The target is an acetyltransferase from Nonlabens: MKRKDLEQQYKELGNQLPMQYPDLNFKNHCYWRIALDQAVGDQWNRHISSPAYKNLSDQQLEDVVSHLKSYQQDEKLLDQHNRDSLKWRGKL

The starting binder is a nanobody of 125 residues: DVQLVESGGGLVQPGGSLRLSCAASGRDPGLPVTGWFRQAPGKEREFVVAITTRGNTNDAVSLEGRFTISRDNAKNTVYLQINSLRPEDTAVYYCASARRFYYIGGKPPESADYWGQGTLVTVSS

Predicted starting complex, target first:
């Protein structure tokens, strides 16, 4: 039940964020990437099997959902975490 | 200023499908988010689904994926496909547009910058 609720929130938050920041031109998976990378401190694919939301630990999923919720309230944090994600991926 | 005109409402049997249209006209602000809301008799208006100009979509969880939104930018028109209709889907459906939709406290959006007049969908029991 708690795990299922977190997985549902993960999916909902990734689809909600593009409605709030349409000018960034980010798709849902961009927000998931940003939050996932932050939760693992690296390119998440190096550590977690796809699909991420099924293979994260409960604590990691809580952290990812917490990050996504924070992005709804704090665009500056979203920008910082996106820059971290790109840095870890060699795109900065 | 933008005018939004919904069409396509009508009477439909349970399990049926219906396609609603929202045509945008007037001065062209080019608002980046369009959504559908609905209001059943005696209830508050509720969020159904939204789409950005880039094509990202978000639907209300309780609708179980039965509502699909799409857009035709050449016609300035947004469509709502409603499948597997149920009597509880009976409502006036409103098109709305905005610069952004906010999910305050994680809750579905409740406001928009422009609203259409609504189109009635009735699902027979």
């Amino acid at each position: 039940m708690k795990r299922k609720d977190l997985e549902q929130q993960y999916k909902e938050l990734g689809n909600q964020l593009p409605m709030q920041y349409p000018d960034l031109n980010f798709k849902n998976h961009c927000y998931w990437r940003i939050a996932l990378d932050q939760a693992v401190g690296d390119q998440w694919n190096r550590h977690i099997s796809s699909p991420a939301y099924k293979n994260l630990s409960d604590q990691q999923l809580e952290d990812v959902v917490s990050h996504l919720k924070s992005y709804q309230q704090d665009e500056k944090l979203l920008d910082q975490h996106n820059r971290d994600s790109l840095k870890w991926r060699g795109k900065l | 200023d933008v005018q939004l005109v919904e069409s396509g409402g009508g009477l439909v049997q349970p399990g049926g499908s219906l396609r609603l249209s929202c045509a945008a006209s007037g001065r062209d602000p080019g608002l980046p988010v369009t959504g559908w809301f609905r209001q059943a008799p005696g209830k508050e208006r509720e969020f159904v689904v939204a789409i950005t100009t880039r094509g990202n979509t978000n639907d209300a969880v309780s609708l179980e994926g039965r509502f699909t939104i799409s857009r035709d930018n050449a016609k300035n028109t947004v469509y709502l496909q409603i499948n597997s209709l149920r009597p509880e889907d009976t409502a006036v459906y409103y098109c709305a547009s905005a610069r952004r939709f906010y999910y305050i406290g994680g809750k579905p959006p409740e406001s928009a910058d422009y609203w259409g007049q609504g189109t009635l969908v009735t699902v027979s029991s």

The nanobody's three binding loops, CDR1 to CDR3, face a helical stretch of the target around Glu12 to Pro22 and the loop holding Asn25, Phe26 and Lys27. Numbering is sequential along each chain. Every swap is in the nanobody, and the residues it contacts are the target's. All structures and binding verdicts here come from computation, not from experiment.

Q: Trial 1 makes Ala50Leu in CDR2 and Tyr103Val in CDR3. Ala50 grazes target Met19, while Tyr103 rests against Gln16 and Met19. Would you expect these swaps to destabilise the complex?

A: Yes, severe destabilisation is predicted, and no reliable pose emerges. Crowding at 50 or loss of the ring at 103 could be responsible. The starting design remains the running best.

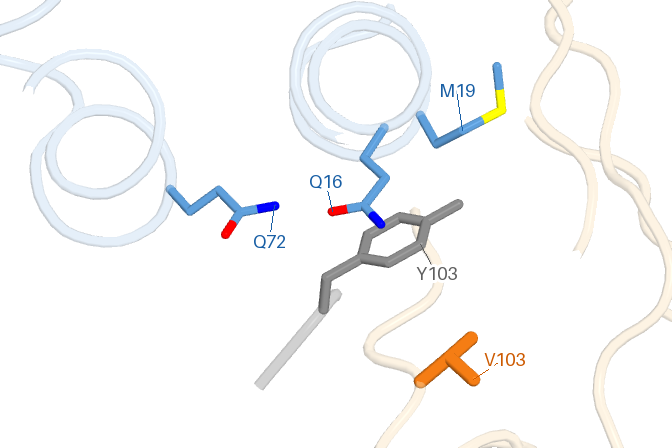
Tyr103Val overlaid on the earlier pose near Gln16, Met19 and Gln72, with the old side chain gray, the new one orange and target residues blue. Dashes in these pictures mark polar contacts in a single prediction; the text follows the consensus of the predictions, so the two can differ.

Q: Trial 2 combines Asn58Leu in CDR2 with Arg100Phe and Tyr102Leu in CDR3. Asn58 touches target Asn15, Gln16 and Met19. The other two touch Gln20, and Arg100 hydrogen-bonds to its backbone. Would this count as affinity maturation?

A: No, predicted affinity erodes. Phe100 reaches Pro22 but loses the hydrogen bond, and binder Tyr103 leaves Met19. The added hydrophobic surface may not repay those losses.

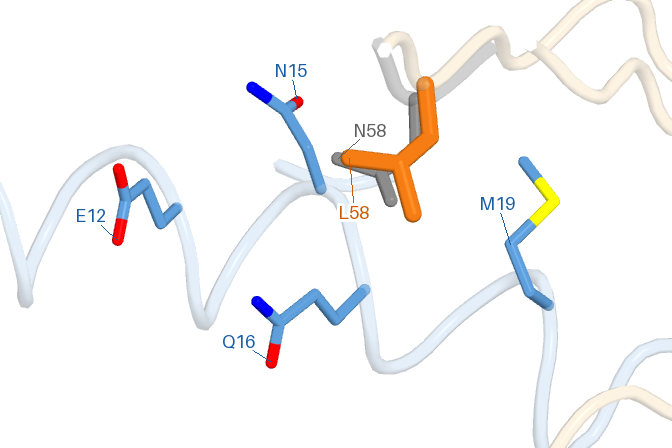
Asn58Leu beside target Asn15, Gln16 and Met19.

Q: Trial 3 makes Thr57Leu, Asn58Met and Tyr103Asn. Thr57 in CDR2 skims target Asn15 and Met19, while Asn58 and Tyr103 both lie against Gln16 and Met19. Is this variant predicted to be the better binder?

A: No, it is predicted to be far worse. Met58 loses Asn15, and Asn103 only brushes Gln72. A small polar side chain probably cannot replace the ring's cover over Met19.

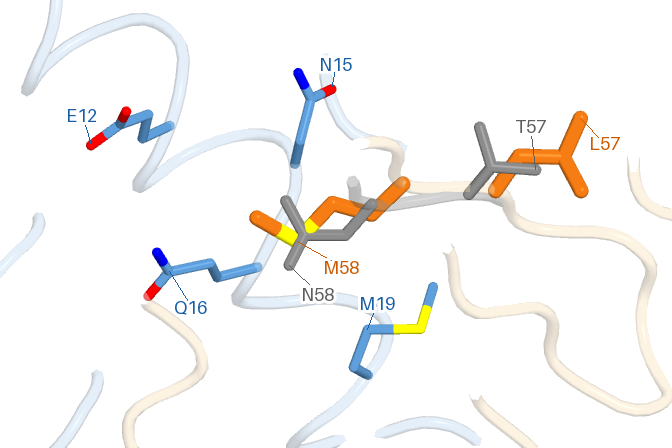
Asn58Met and Thr57Leu near target Asn15, Gln16 and Met19.

Q: Trial 4 pairs Asn56Ser with Tyr103Trp. Asn56 in CDR2 touches target Pro18 and Lys27 and hydrogen-bonds to the Phe26 backbone; Tyr103 covers Gln16 and Met19. Is binding enhanced?

A: Yes, predicted binding is enhanced, and both swaps enter the running best. Ser56 makes only light contact, while Trp103 keeps both partners and adds a hydrogen bond from its backbone to Gln73. Binder Ala50 settles against Met19. The broader ring may help, though neither swap is tested alone here.

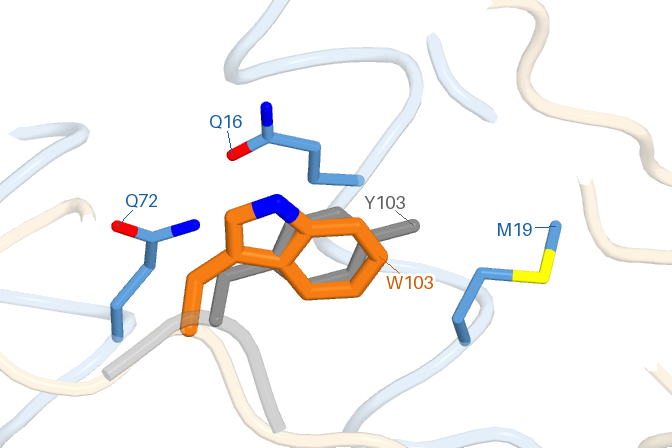
Tyr103Trp with target Gln16, Met19 and Gln72.

Q: Trial 5 makes only Ala50Asp, where the alanine now sits against target Met19. Would you expect it to destabilise the complex?

A: Yes, the complex is likely to be greatly destabilised, and no dependable pose is found. A carboxylate pressed against methionine would probably shed water without gaining a polar partner.

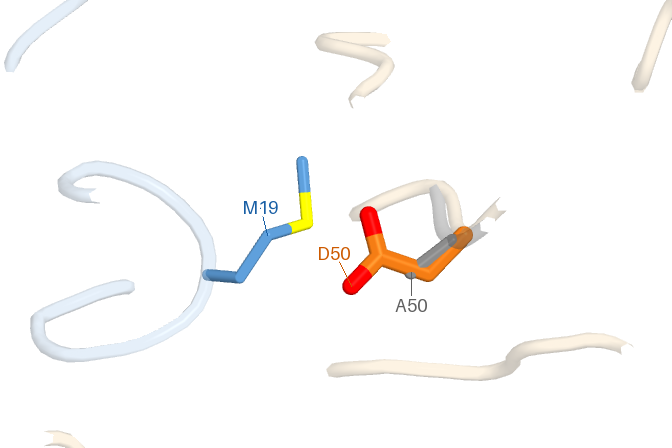
Ala50Asp overlaid on the earlier pose beside target Met19.

Q: Trial 6 makes only Arg54Asn in CDR2. The arginine lies against target Asn25 and hydrogen-bonds to it. Would this be an affinity-maturing change?

A: Yes, predicted affinity improves, and Asn54 is carried forward. It hydrogen-bonds to both the side chain and the backbone of Asn25, although binder Ala50 eases off Met19. A short amide plausibly fits this loop more closely than a long, flexible arginine.

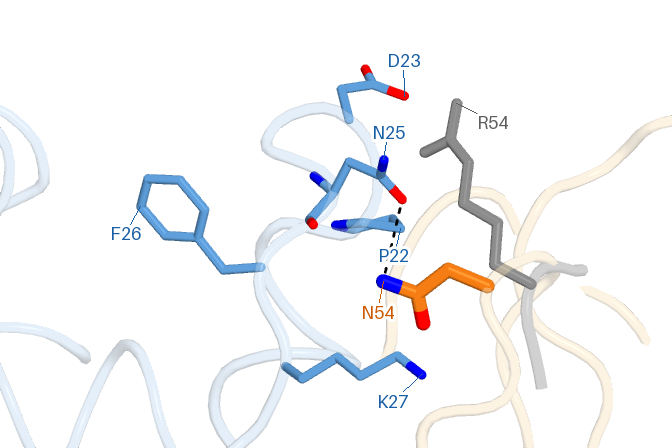
Arg54Asn near target Asn25, Phe26 and Lys27.

Q: Trial 7 combines Ala50Gly, Asn54His and Ser56Pro. Ala50 grazes target Met19, Asn54 bonds twice to Asn25, and Ser56 rests on Pro18. Is this variant predicted to bind better?

A: No, it is predicted to bind worse. The pose moves, and the Pro56 backbone bonds to Lys27, but His54 merely leans on Asn25. Losing both hydrogen bonds there may outweigh the new contacts.

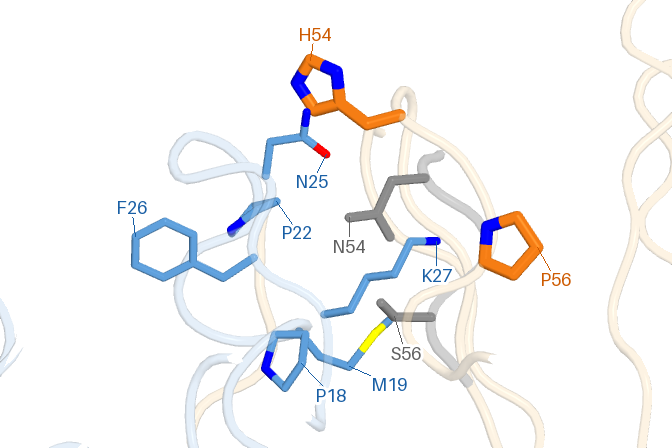
Asn54His and Ser56Pro near target Pro18, Asn25 and Lys27.

Q: Trial 8 pairs Asn58Tyr with Ile104Val. Asn58 touches target Asn15 and Met19, while Ile104 in CDR3 has no lasting contact. Do these swaps enhance binding?

A: No, predicted binding is essentially unaltered, so neither is kept. Tyr58 spans Glu12, Asn15, Gln16 and Met19 and hydrogen-bonds to Glu12, while Val104 stays unengaged. The richer contacts do not explain the flat result.

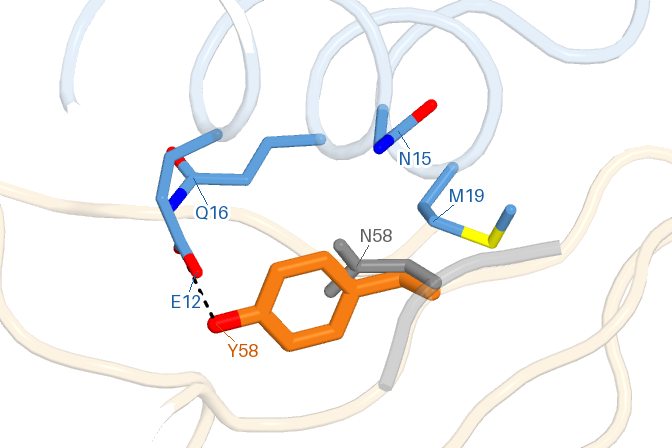
Asn58Tyr along target Glu12, Asn15, Gln16 and Met19.

Q: Trial 9 makes Ala50Ile, Ser56Ile and Phe101Thr. Ala50 is just within reach of target Met19, Ser56 touches Pro18, and Phe101 in CDR3 pairs backbone to backbone with Met19 and Gln20. Would you expect destabilisation?

A: Yes, a large loss of stability is predicted, with no trustworthy pose. Branched side chains may crowd CDR2, or Phe101 may be needed to shape CDR3; the effects cannot be separated.

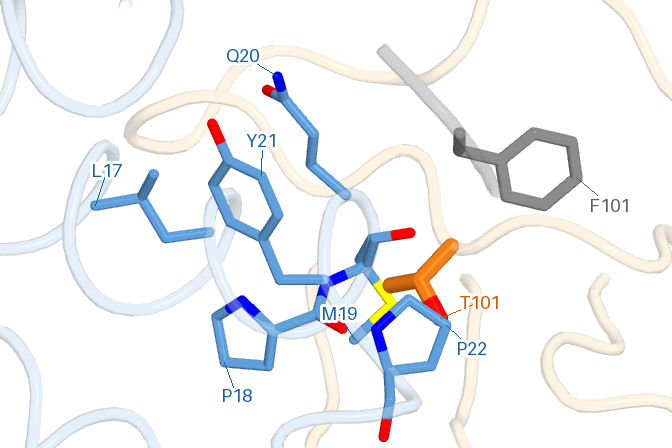
Phe101Thr overlaid on the earlier pose near target Met19 and Gln20.

Q: Trial 10 combines Thr57Met, Arg99Asp and Trp103Tyr. Thr57 skims target Asn15 and Met19, Arg99 in CDR3 skims Pro22 and Asp23, and Trp103 covers Gln16 and Met19. Would this mature affinity?

A: No, predicted affinity falls steeply. Tyr103 keeps both partners, but binder Asn54 loses its bond to the Asn25 backbone. Asp99 puts negative charge near target Asp23, which may add repulsion.

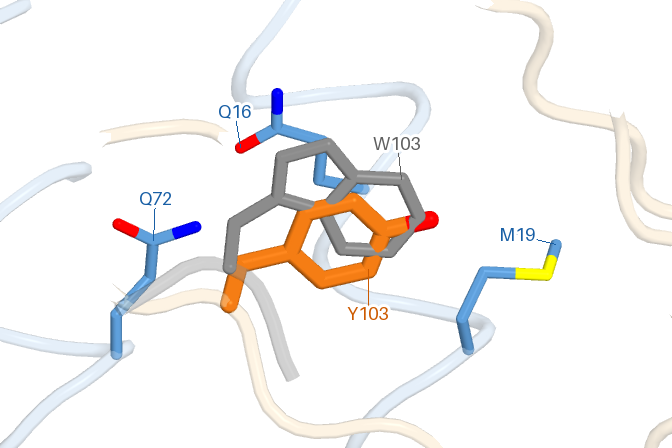
Trp103Tyr with target Gln16, Met19 and Gln72.

Q: Trial 11 makes only Trp103Phe, changing the ring that lies over target Gln16 and Met19. Is this variant predicted to be the better binder?

A: No, it is predicted to be comparable, and Trp103 stays. Phenylalanine meets the same two residues, suggesting that one nonpolar aromatic ring is enough here.

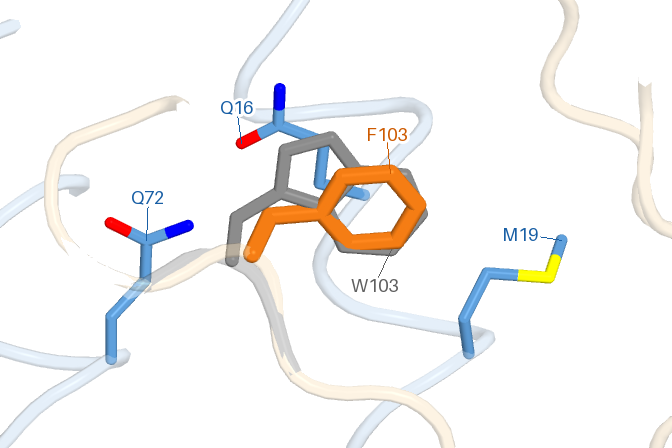
Trp103Phe with target Gln16, Met19 and Gln72.

Q: Trial 12 makes Asn54Arg, Ser56Asn and Asn58Leu. Asn54 bonds twice to target Asn25, Ser56 touches Pro18, and Asn58 touches Asn15 and Met19. Is binding enhanced?

A: No, predicted binding is sharply diminished. Asn56 adds Lys27 and Leu58 adds Gln16, but Arg54 bonds only to the backbone of Asn25. Undoing the helpful swap from trial 6 probably contributes.

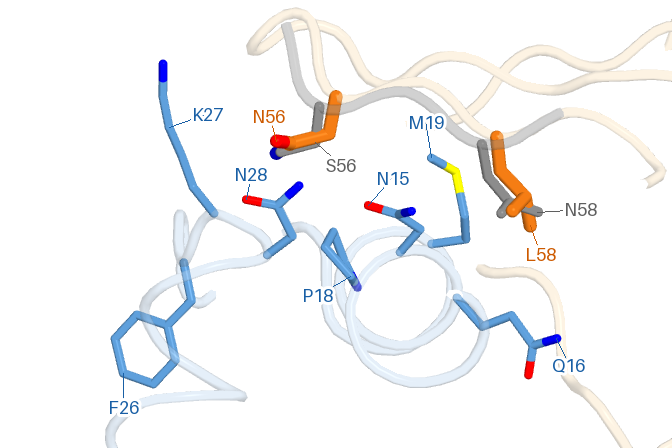
Ser56Asn and Asn58Leu near target Asn15, Pro18, Met19 and Lys27.

Q: Trial 13 pairs Ile51Gly with Asn58Asp in CDR2. Ile51 has only glancing contact with target Met19, while Asn58 rests on Asn15 and Met19. Would you expect the complex to be destabilised?

A: Yes, heavy destabilisation is predicted. Asp58 gives up its packing for hydrogen bonds to Asn15 and Asn28, and binder Asn54 loses its hold on the Asn25 backbone. Glycine may also loosen the base of CDR2.

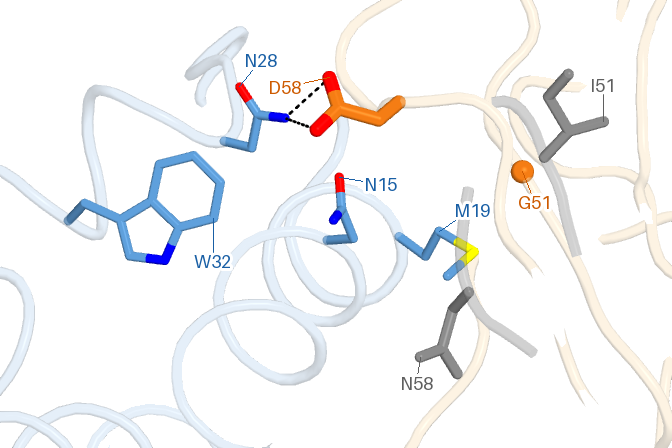
Asn58Asp and Ile51Gly near target Asn15, Met19 and Asn28, with the old binder overlaid on the new pose.

Q: Trial 14 makes Ser56Thr and Arg99Met. Ser56 sits against target Pro18, and Arg99 hovers near Pro22 and Asp23. Would these swaps mature affinity?

A: No, predicted affinity erodes badly. Thr56 still meets Pro18, and neighbouring binder residues even gain packing, so the contacts offer no clear explanation. Arg99, also replaced in trial 10, may supply a useful positive charge near Asp23.

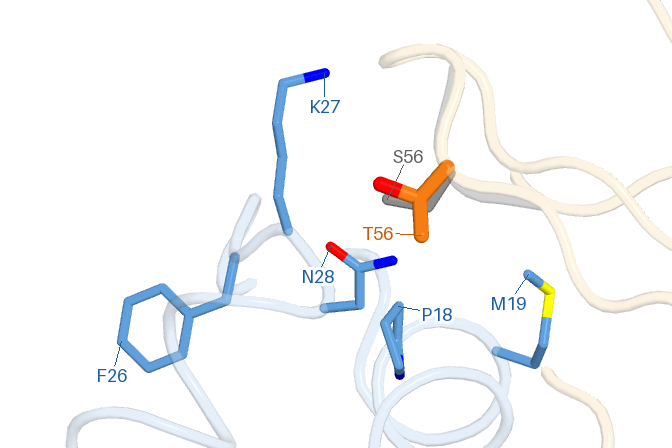
Ser56Thr near target Pro18, Met19 and Lys27.

Q: Trial 15 combines Ile51Phe, Thr52Ser and Phe101Leu. Ile51 brushes target Met19, Thr52 in CDR2 presses against it, and the Phe101 backbone bonds to Met19 and Gln20. Is this variant predicted to bind better?

A: No, it is predicted to be much worse, and no convincing pose forms. All three positions border Met19, so together the swaps may disrupt the fit around it.

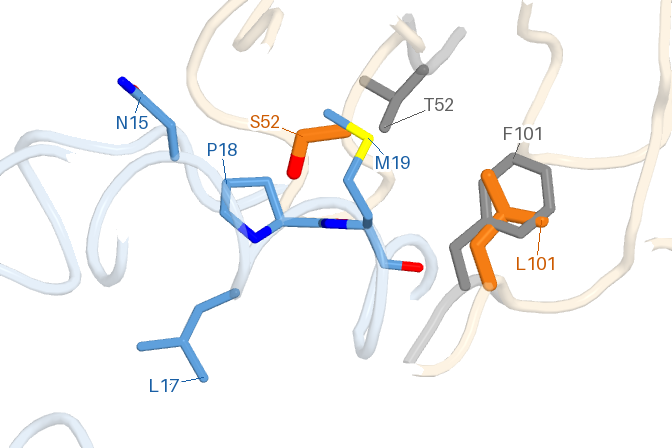
Thr52Ser and Phe101Leu overlaid on the earlier pose near target Pro18 and Met19.

Q: Trial 16 pairs Pro32Met in CDR1 with Tyr102Asp. Pro32 lies against target Pro22, and Tyr102 against Gln20. Is binding enhanced?

A: No, predicted binding is greatly diminished, and the nanobody changes position. Met32 finds no stable partner and Asp102 only grazes Phe26. Losing two neighbouring packing contacts probably unseats this side of the interface.

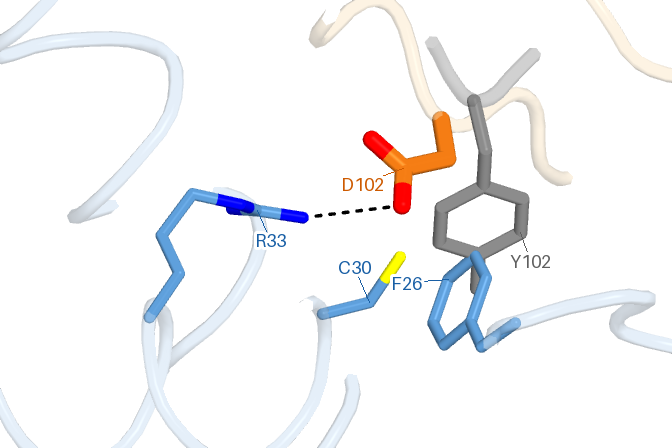
Tyr102Asp near target Phe26, Cys30 and Arg33, with the old binder overlaid on the new pose.

Q: Trial 17 makes Asn58Tyr, Tyr102Val and Trp103Phe. Asn58 touches target Asn15 and Met19, Tyr102 touches Gln20, and Trp103 covers Gln16 and Met19. Would you expect destabilisation?

A: No, the complex is likely stabilised, and all three swaps join the running best. Tyr58 lies along the helix and hydrogen-bonds to Glu12 and Gln16, while Val102 and Phe103 keep their predecessors' partners. Binder Ile104 now reaches Gln72 and Gln73, though Asn54 loses its bond to the Asn25 backbone. Tyr58 and Phe103 brought no gain in trials 8 and 11, so the benefit may come from Val102 or from the combination.

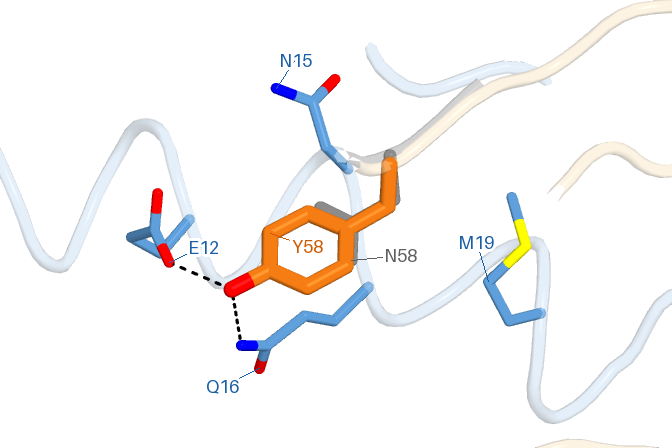
Asn58Tyr along target Glu12, Asn15, Gln16 and Met19.

Q: Trial 18 combines Asn54Arg, Tyr58Leu and Phe103Tyr. Asn54 bonds to target Asn25 and the Phe26 backbone, Tyr58 bonds to Glu12 and Gln16, and Phe103 covers Gln16 and Met19. Would this count as affinity maturation?

A: No, predicted affinity drops a long way. All four hydrogen bonds vanish, Tyr103 loses Met19, and binder Ile104 leaves Gln72 and Gln73. The damage is probably shared.

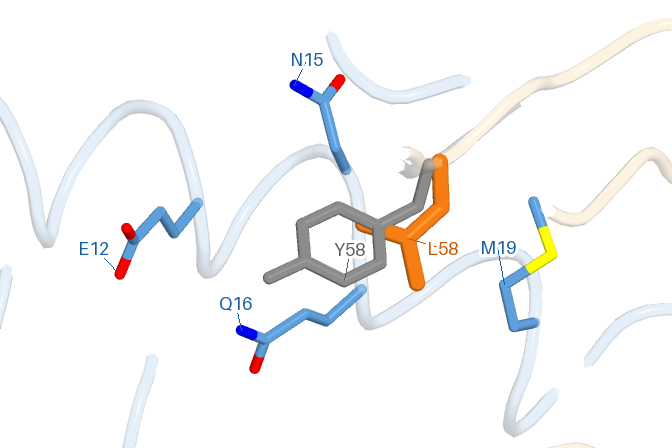
Tyr58Leu beside target Glu12, Asn15, Gln16 and Met19.

Q: Trial 19 makes Arg100Ser, Phe103Leu and Ile104Leu. Arg100 bonds to the target's Gln20 backbone, Phe103 covers Gln16 and Met19, and Ile104 meets Gln72 and Gln73. Is this variant predicted to be the better binder?

A: No, it is predicted to be far worse. Ser100 and binder Phe101 both lose their bonds to Gln20, Leu103 misses Met19, and Leu104 disengages. CDR3 appears to lose its grip at several points.

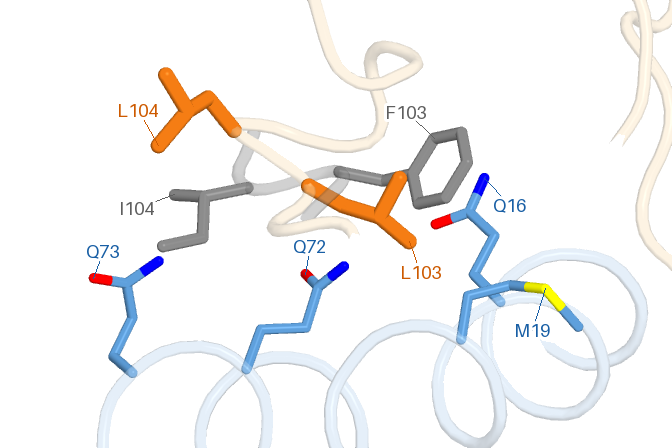
Phe103Leu and Ile104Leu near target Gln16, Met19, Gln72 and Gln73.

The overall best comes from trial 17 and differs from the start by Arg54Asn, Asn56Ser, Asn58Tyr, Tyr102Val and Tyr103Phe. It is predicted to bind far better, with a confidently modelled interface: DVQLVESGGGLVQPGGSLRLSCAASGRDPGLPVTGWFRQAPGKEREFVVAITTNGSTYDAVSLEGRFTISRDNAKNTVYLQINSLRPEDTAVYYCASARRFVFIGGKPPESADYWGQGTLVTVSS

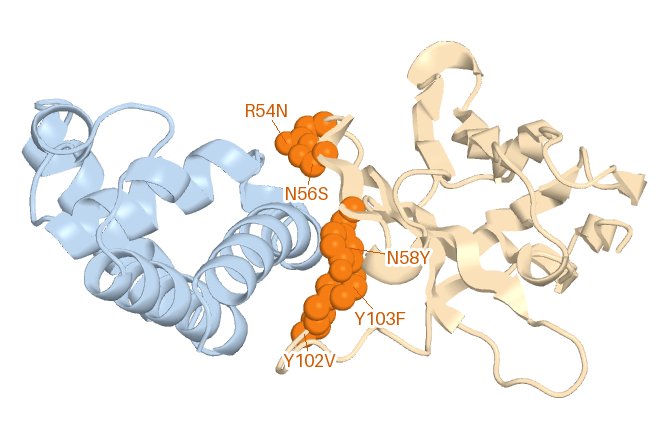
The whole final complex, with the target pale blue, the binder pale orange and the changed side chains as orange spheres.

The predictions favor a binder that closely surrounds target Met19, using Val33, Thr52, Tyr58 and an aromatic ring at 103, either phenylalanine or tryptophan. Polar contacts flank this centre: a short amide at 54 for the Asn25 loop, the Tyr58 hydroxyl for Glu12 and Gln16, and Arg100 and the Phe101 backbone for the main chain at Met19 and Gln20. Compact residues complete the fit, with Pro32 on Pro22, Ser56 on Pro18, Val102 on Gln20 and Ile104 on Gln72 and Gln73.

The clearest things to avoid are aspartate at 50 and arginine in place of Asn54, each tested alone. Variants with bulk at 50, a nonaromatic residue at 103, leucine at 58, or a replacement for Arg99, Arg100 or Phe101 also fare poorly in the predictions, although accompanying swaps make those lessons less certain.